# Mutating a nanobody against a Pseudomonas DUF3630 protein

The target is a DUF3630 domain-containing protein from Pseudomonas.

Target sequence: MKQLEFEKVGDINSFFPYLCVYFKGESEPFMDVGISEKGVIEFTFYPSKKNVVLSISQWEELSARAQVFLMAELRNKEFE

Starting nanobody, numbered sequentially: EVQLVESGGGLVQAGGSLRLSCVASGITLGNNEHAWYRQPPGNERDWVATIVEDLSAYADSVKGRFTVSRDNAKNTLYLQMNSLEPEDTATYYCWDFDRDIWGQGTLVTVSS

All structures and outcomes here come from comparing computer predictions, and none is measured.

## Trial 1: T50I and D100P

Q: Should we expect the T50I, D100P variant to keep, gain or lose binding?

A: It is likely to gain a great deal, and becomes the current lead. The starting nanobody has no reliable placement on the target. Now Ile50 in CDR2 rests against the target's helical Arg65, while the backbone of Pro100 in CDR3 hydrogen-bonds to target Lys24. Added nonpolar surface, a stiffer loop or the removed charge could each help.

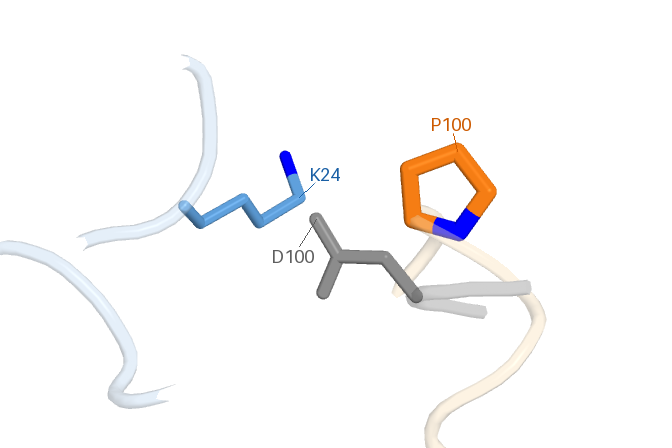
D100P near target Lys24, with the old binder overlaid on the new pose (old side chain gray, new orange, target residues blue). These views use one predicted model apiece and draw its polar contacts as dashes; the description keeps to bonds found in a majority of the models.

## Trial 2: L55F and S56P

Q: Is L55F with S56P a gain, a loss or neutral for binding?

A: Neutral, by prediction, so the current lead stays. In CDR2, Phe55 covers target Val68, Met71, Ala72 and Arg75 just as leucine does, and Pro56, like serine, only grazes Val68. Some framework contacts rearrange, with no evident net benefit.

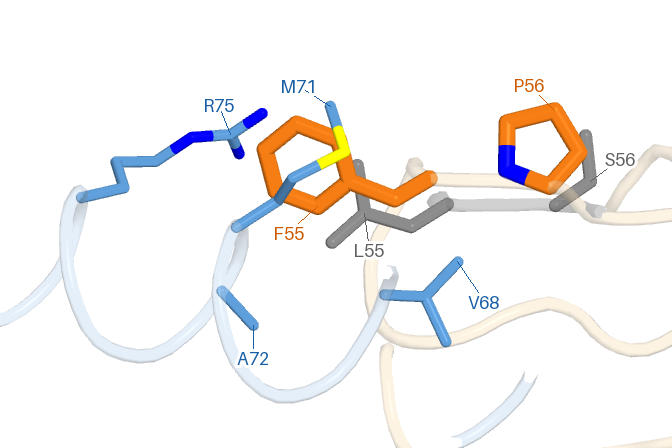
L55F and S56P beside target Val68, Met71, Ala72 and Arg75.

## Trial 3: L55Q, S56K and W95Y

Q: What do L55Q, S56K and W95Y do to affinity?

A: They sharply reduce predicted affinity and are dropped. The nanobody no longer docks convincingly. Polar glutamine may suit Leu55's largely hydrophobic patch poorly, but the added charge at 56, or replacing Trp95 against target Gln3 and Lys24, could also matter.

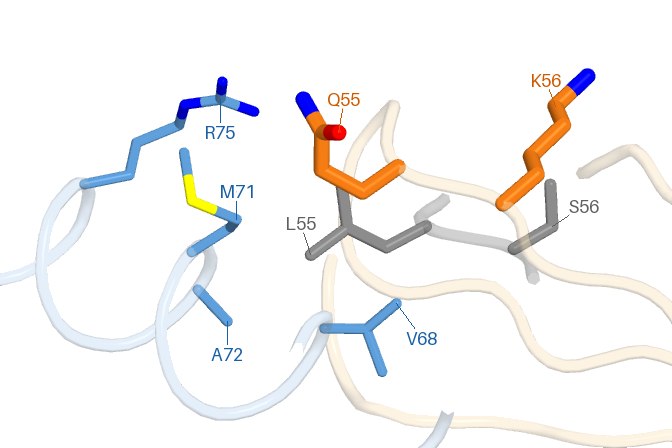
L55Q and S56K with target Val68, Met71, Ala72 and Arg75.

## Trial 4: F97Y

Q: Would you rate F97Y as positive, negative or null for affinity?

A: Positive, most likely, and it joins the current lead. Tyr97 in CDR3 keeps phenylalanine's contact with target Phe6 and adds a hydrogen bond to target Glu61. Nearby packing shifts too, but the only chemical addition is a hydroxyl, so its pairing with the carboxylate is the probable cause.

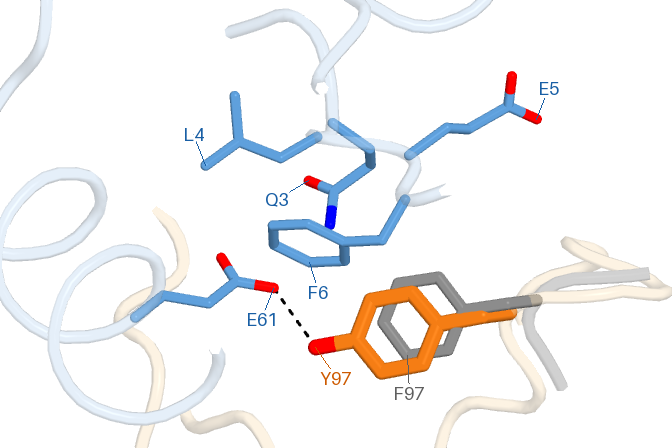
F97Y with target residues including Phe6 and Glu61.

## Trial 5: I50N, V52L and S56P

Q: Is binding kept, gained or lost with I50N, V52L and S56P?

A: Much of it is likely lost, so the current lead stands. Beforehand, binder Ile50 and Val52 lie against target Arg65, with Val52 also meeting Val68 and Ser56 brushing it. The variant finds no dependable pose, so contacts cannot tell us whether one mutation or the combination is responsible.

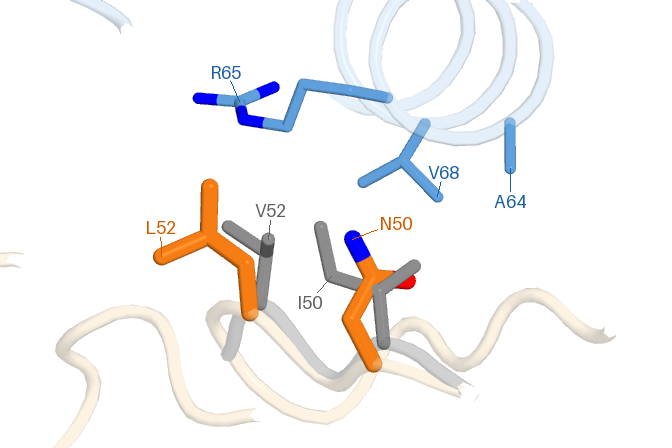
V52L and I50N, overlaid on the earlier pose, near target Ala64, Arg65 and Val68.

## Trial 6: L55F, S56P and P100G

Q: How would you label L55F, S56P and P100G: gain, loss or neutral?

A: A predicted gain, and all three are carried forward. Phe55 reaches target Arg75, beyond the Val68, Met71 and Ala72 that leucine covers here. Position 56 remains marginal, and Gly100 gives up most of proline's contact with target Lys24. The first two mutations make little difference in trial 2, which points toward glycine, perhaps through loop flexibility. However, the binder now also has Tyr97, so the comparison is imperfect.

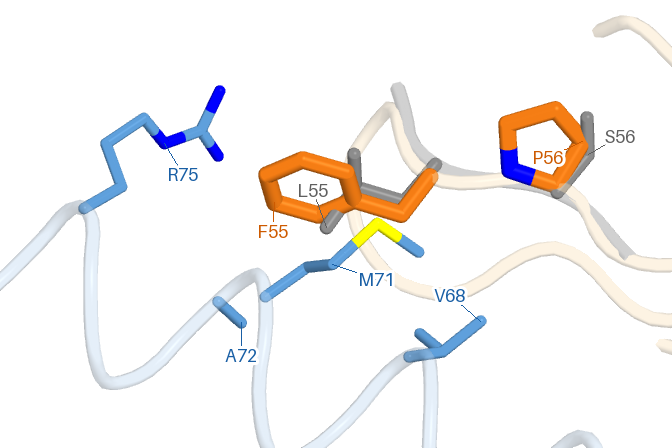
L55F and S56P against target Val68, Met71, Ala72 and Arg75.

## Trial 7: E53N, A57L and Y97R

Q: What happens to affinity with E53N, A57L and Y97R?

A: Modelled affinity falls steeply, no clear pose remains, and none is kept. Asn53 lacks the charge for glutamate's salt bridge to target Arg75. Leu57 adds bulk where alanine meets target Ala64, and Arg97 replaces the tyrosine that engages target Phe6 and Glu61. Any of these could hurt.

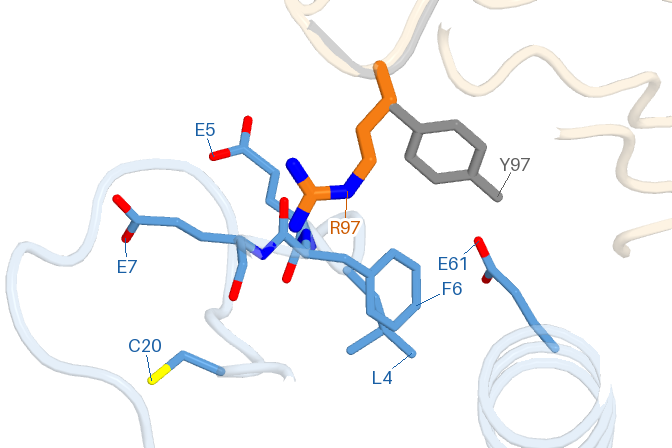
Y97R, overlaid on the earlier pose, near target Phe6 and Glu61.

## Trial 8: V52L and A57G

Q: Are V52L and A57G together positive, negative or null for affinity?

A: Positive, by prediction, and both enter the current lead. Leu52 retains valine's contact with target Val68 but leaves Arg65. Gly57 only skims target Ala64 and Val68, while binder Ile50 takes up alanine's packing against Ala64. Removing a methyl group may let CDR2 settle more comfortably on the helix, though neither mutation is tested alone.

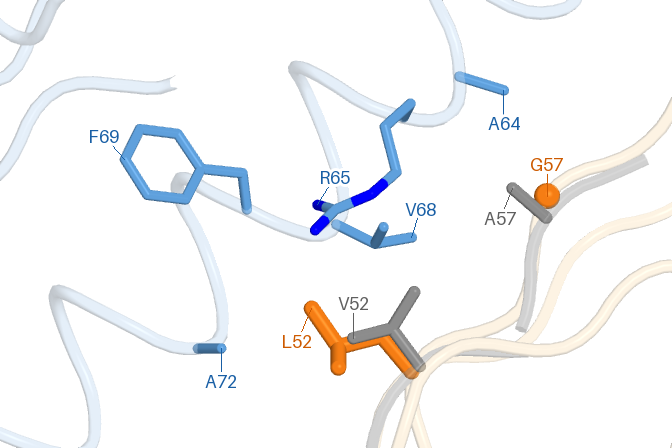
V52L and A57G near target Ala64, Arg65 and Val68.

## Trial 9: F55Y and A59L

Q: Do you expect the F55Y, A59L variant to keep, gain or lose binding?

A: It is likely to lose heavily, and is set aside. Tyr55 preserves the ring's packing and adds hydrogen bonds to target Arg75 and the Met71 backbone. Leu59, like alanine, hardly reaches target Glu60. Meanwhile, binder Asp46 and Trp47 let go of target Ser57, and Ile50 leaves Ala64. Those losses may outweigh the new bonds.

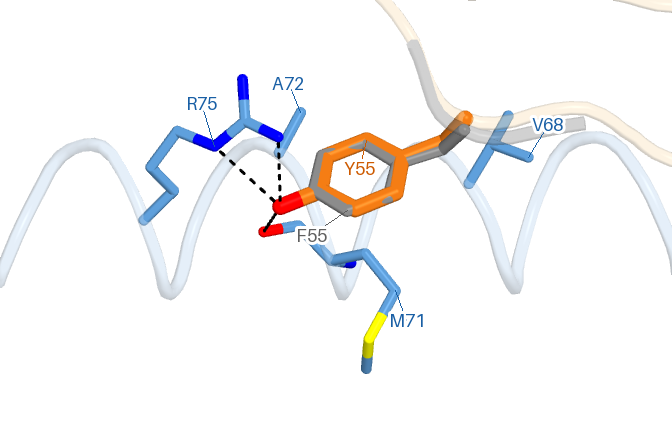
F55Y beside target Val68, Met71, Ala72 and Arg75.

## Trial 10: W95Y and Y97F

Q: Gain, loss or neutral: which describes W95Y with Y97F?

A: Neutral for computed binding, leaving the current lead unchanged. Tyr95 keeps tryptophan's contact with target Gln3 and adds hydrogen bonds to Glu5 and Lys24. Phe97 stays on target Phe6 but cannot bond to Glu61. The two CDR3 changes may cancel.

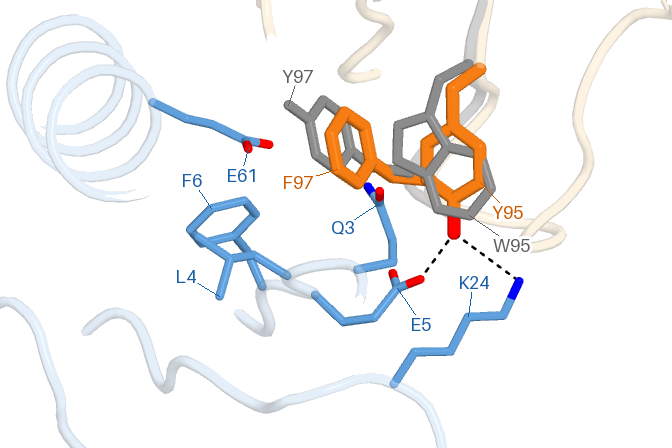
Y97F and W95Y near target Gln3, Glu5, Phe6, Lys24 and Glu61.

## Trial 11: I50W and G100D

Q: How do I50W and G100D affect affinity?

A: They are predicted to reduce it greatly, and are discarded. No credible docking survives. Tryptophan may be too large for Ile50's place against target Ala64 and Arg65. Aspartate could instead disturb CDR3 where glycine passes target Lys24, despite the opposite charges.

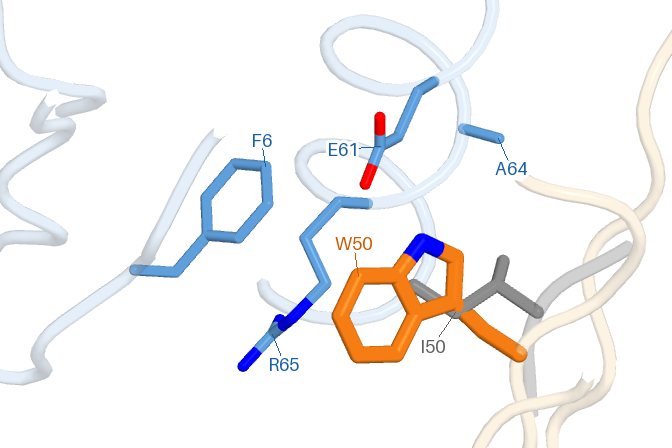
I50W among target Phe6, Glu61, Ala64 and Arg65.

## Trial 12: L52W and F55Q

Q: How does L52W with F55Q rate for affinity: positive, negative or null?

A: Strongly negative, most likely, so neither stays. Trp52 spreads from target Val68 onto Arg65, Phe69 and Ala72. But Gln55 retains only Val68 from phenylalanine's patch, and binder Asp54 loses its salt bridge to target Arg75. As in trial 3, glutamine may be a poor cover for nonpolar surface.

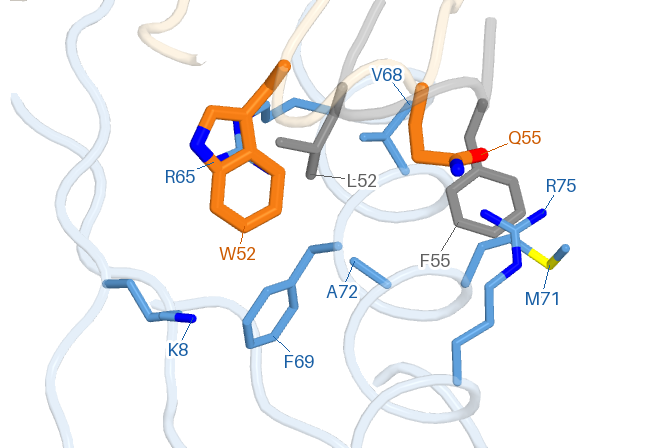
L52W and F55Q with target Arg65, Val68, Phe69, Met71, Ala72 and Arg75.

## Trial 13: F55M, P56Q and Y97A

Q: With F55M, P56Q and Y97A, should binding hold, rise or fall?

A: It is expected to fall a long way, and the current lead remains. Met55 covers phenylalanine's patch except for target Arg75, and Gln56 loses proline's faint touch on Val68. Ala97 is too short for target Phe6 or Glu61. Removing both aromatic rings plausibly explains the drop.

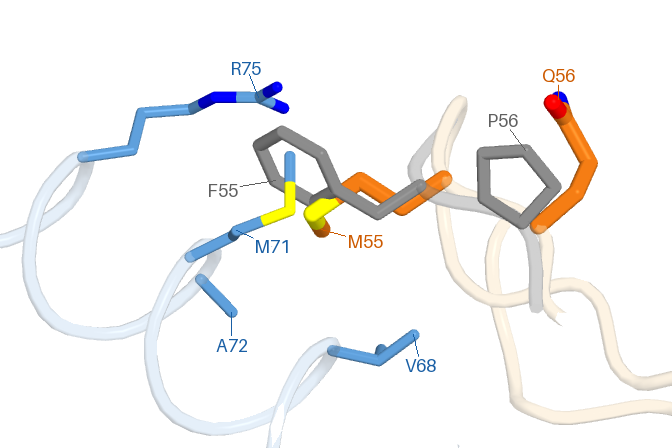
F55M and P56Q near target Val68, Met71, Ala72 and Arg75.

## Trial 14: L52F and G57S

Q: Would you call L52F with G57S a gain, a loss or neutral?

A: A large predicted loss, so both are left behind. Phe52 adds target Ala72 to leucine's Val68 contact. Ser57 presses against target Ala64, which glycine only skims, and binder Ile50 loses its hold there. Extra bulk may undo the fit reached in trial 8.

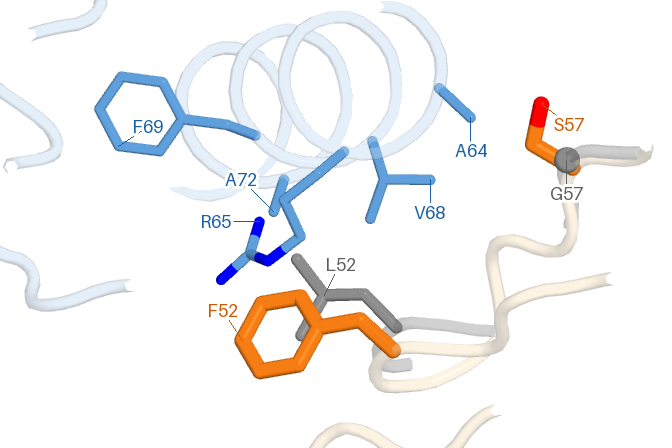
L52F and G57S beside target Ala64, Val68 and Ala72.

## Trial 15: E33R and Y97W

Q: What do E33R and Y97W do to affinity?

A: They cut computed affinity severely and are not adopted. The pose becomes uncertain. Glu33 in CDR1 forms a salt bridge with target Arg65, so arginine probably turns attraction into repulsion. Trp97 also puts a larger ring by target Phe6 and lacks tyrosine's hydroxyl for Glu61.

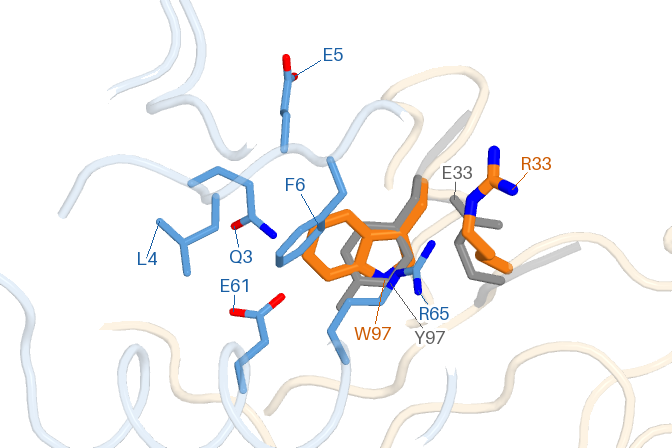
Y97W and E33R, overlaid on the earlier pose, near target Phe6, Glu61 and Arg65.

## Trial 16: F55I and G100W

Q: Positive, negative or null: where do F55I and G100W fall?

A: Very negative for predicted affinity, and neither is retained. Ile55 meets the same target residues as phenylalanine, Trp100 lies against target Glu5 where glycine brushes Lys24, and binder Ile50 slides from target Ala64 to Val68. These contacts do not readily explain so large a drop.

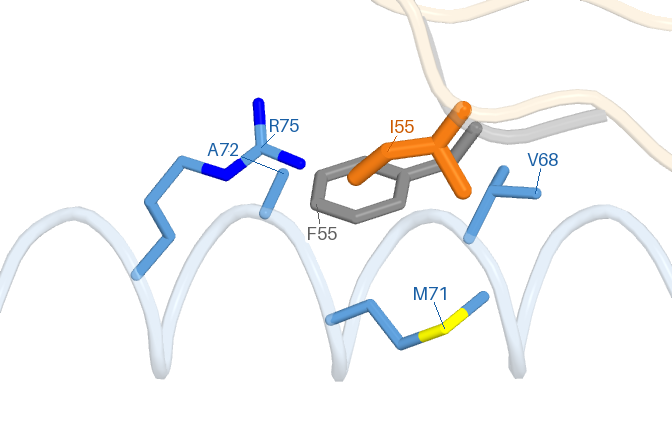
F55I against target Val68, Met71, Ala72 and Arg75.

## Trial 17: L52F and G57L

Q: Is the L52F, G57L variant expected to keep, gain or lose binding?

A: It likely loses a great deal, so the current lead holds. Phe52 extends beyond target Val68 to Met71 and Ala72, and Leu57, unlike glycine, leans on target Ala64 and Gln67. Binder Ile50 again leaves Ala64, and framework Tyr37 releases target Gln3. As in trial 14, larger side chains seem to shift the fit.

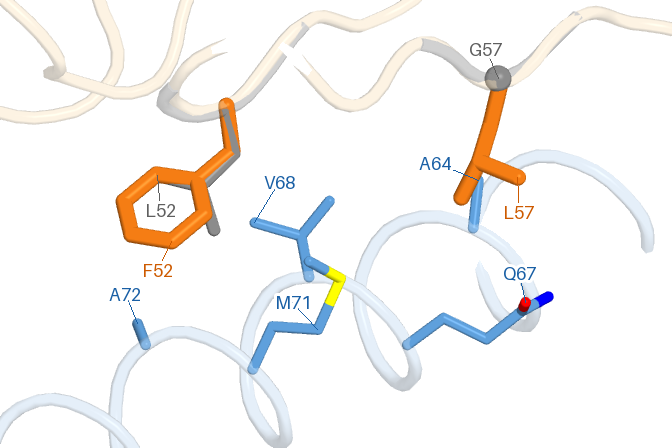
L52F and G57L near target Ala64, Gln67, Val68, Met71 and Ala72, with the old binder overlaid on the new pose.

## Trial 18: L29I, H34L and I50N

Q: Are L29I, H34L and I50N a gain, a loss or neutral for binding?

A: Neutral, as modelled, and the current lead is kept. CDR1 positions 29 and 34 make no lasting target contact before or after. Asn50 only brushes isoleucine's partners, target Ala64 and Arg65, while binder Tyr97 picks up Arg65, perhaps compensating. Ile50 thus appears replaceable here, so losing its Ala64 contact cannot alone explain the earlier drops.

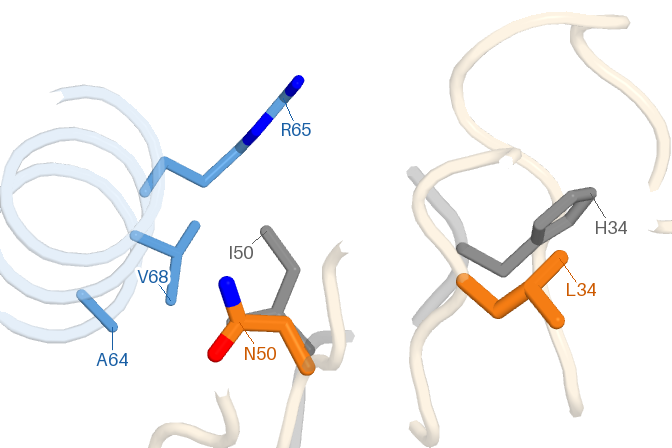
I50N and H34L with target Ala64, Arg65 and Val68.

## The resulting design

The best design comes from trial 8 and carries T50I, V52L, L55F, S56P, A57G, F97Y and D100G. Its predicted binding is far better than the start's, with a confidently modelled interface.

Final sequence: EVQLVESGGGLVQAGGSLRLSCVASGITLGNNEHAWYRQPPGNERDWVAIILEDFPGYADSVKGRFTVSRDNAKNTLYLQMNSLEPEDTATYYCWDYDRGIWGQGTLVTVSS

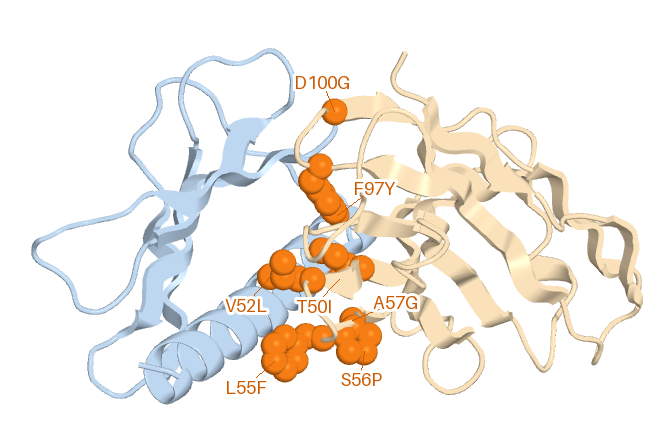
The whole final complex, with the target pale blue, the binder pale orange and side chains that differ from the start as orange spheres.

## What this target wants from a binder

The predictions favor a closely fitted, nonpolar CDR2 face along the target helix. Phe55 covers target Val68, Met71, Ala72 and Arg75, although leucine does about as well in an earlier design. Medium-sized side chains suit binder positions 50 and 52, with glycine at 57. In CDR3, they favor Tyr97, whose ring meets target Phe6 and whose hydroxyl can reach Glu61, together with glycine at 100.

Acidic binder residues complement the target's arginines: Glu33 pairs with Arg65, and Glu53 and Asp54 with Arg75. Framework Trp47 lies along the helix, while binder Tyr37, Trp95 and Trp102 gather around target Gln3; the framework positions are untested.

The predictions disfavor variants with large aromatics at binder positions 50 or 52, added bulk at 57, glutamine at 55, a nonaromatic residue at 97, or no acid at 33 or 53. These warnings all come from combined mutations, so each is an inference. Extra contacts at one position often accompany losses elsewhere, so the predictions favor changes that preserve the fit of the whole interface.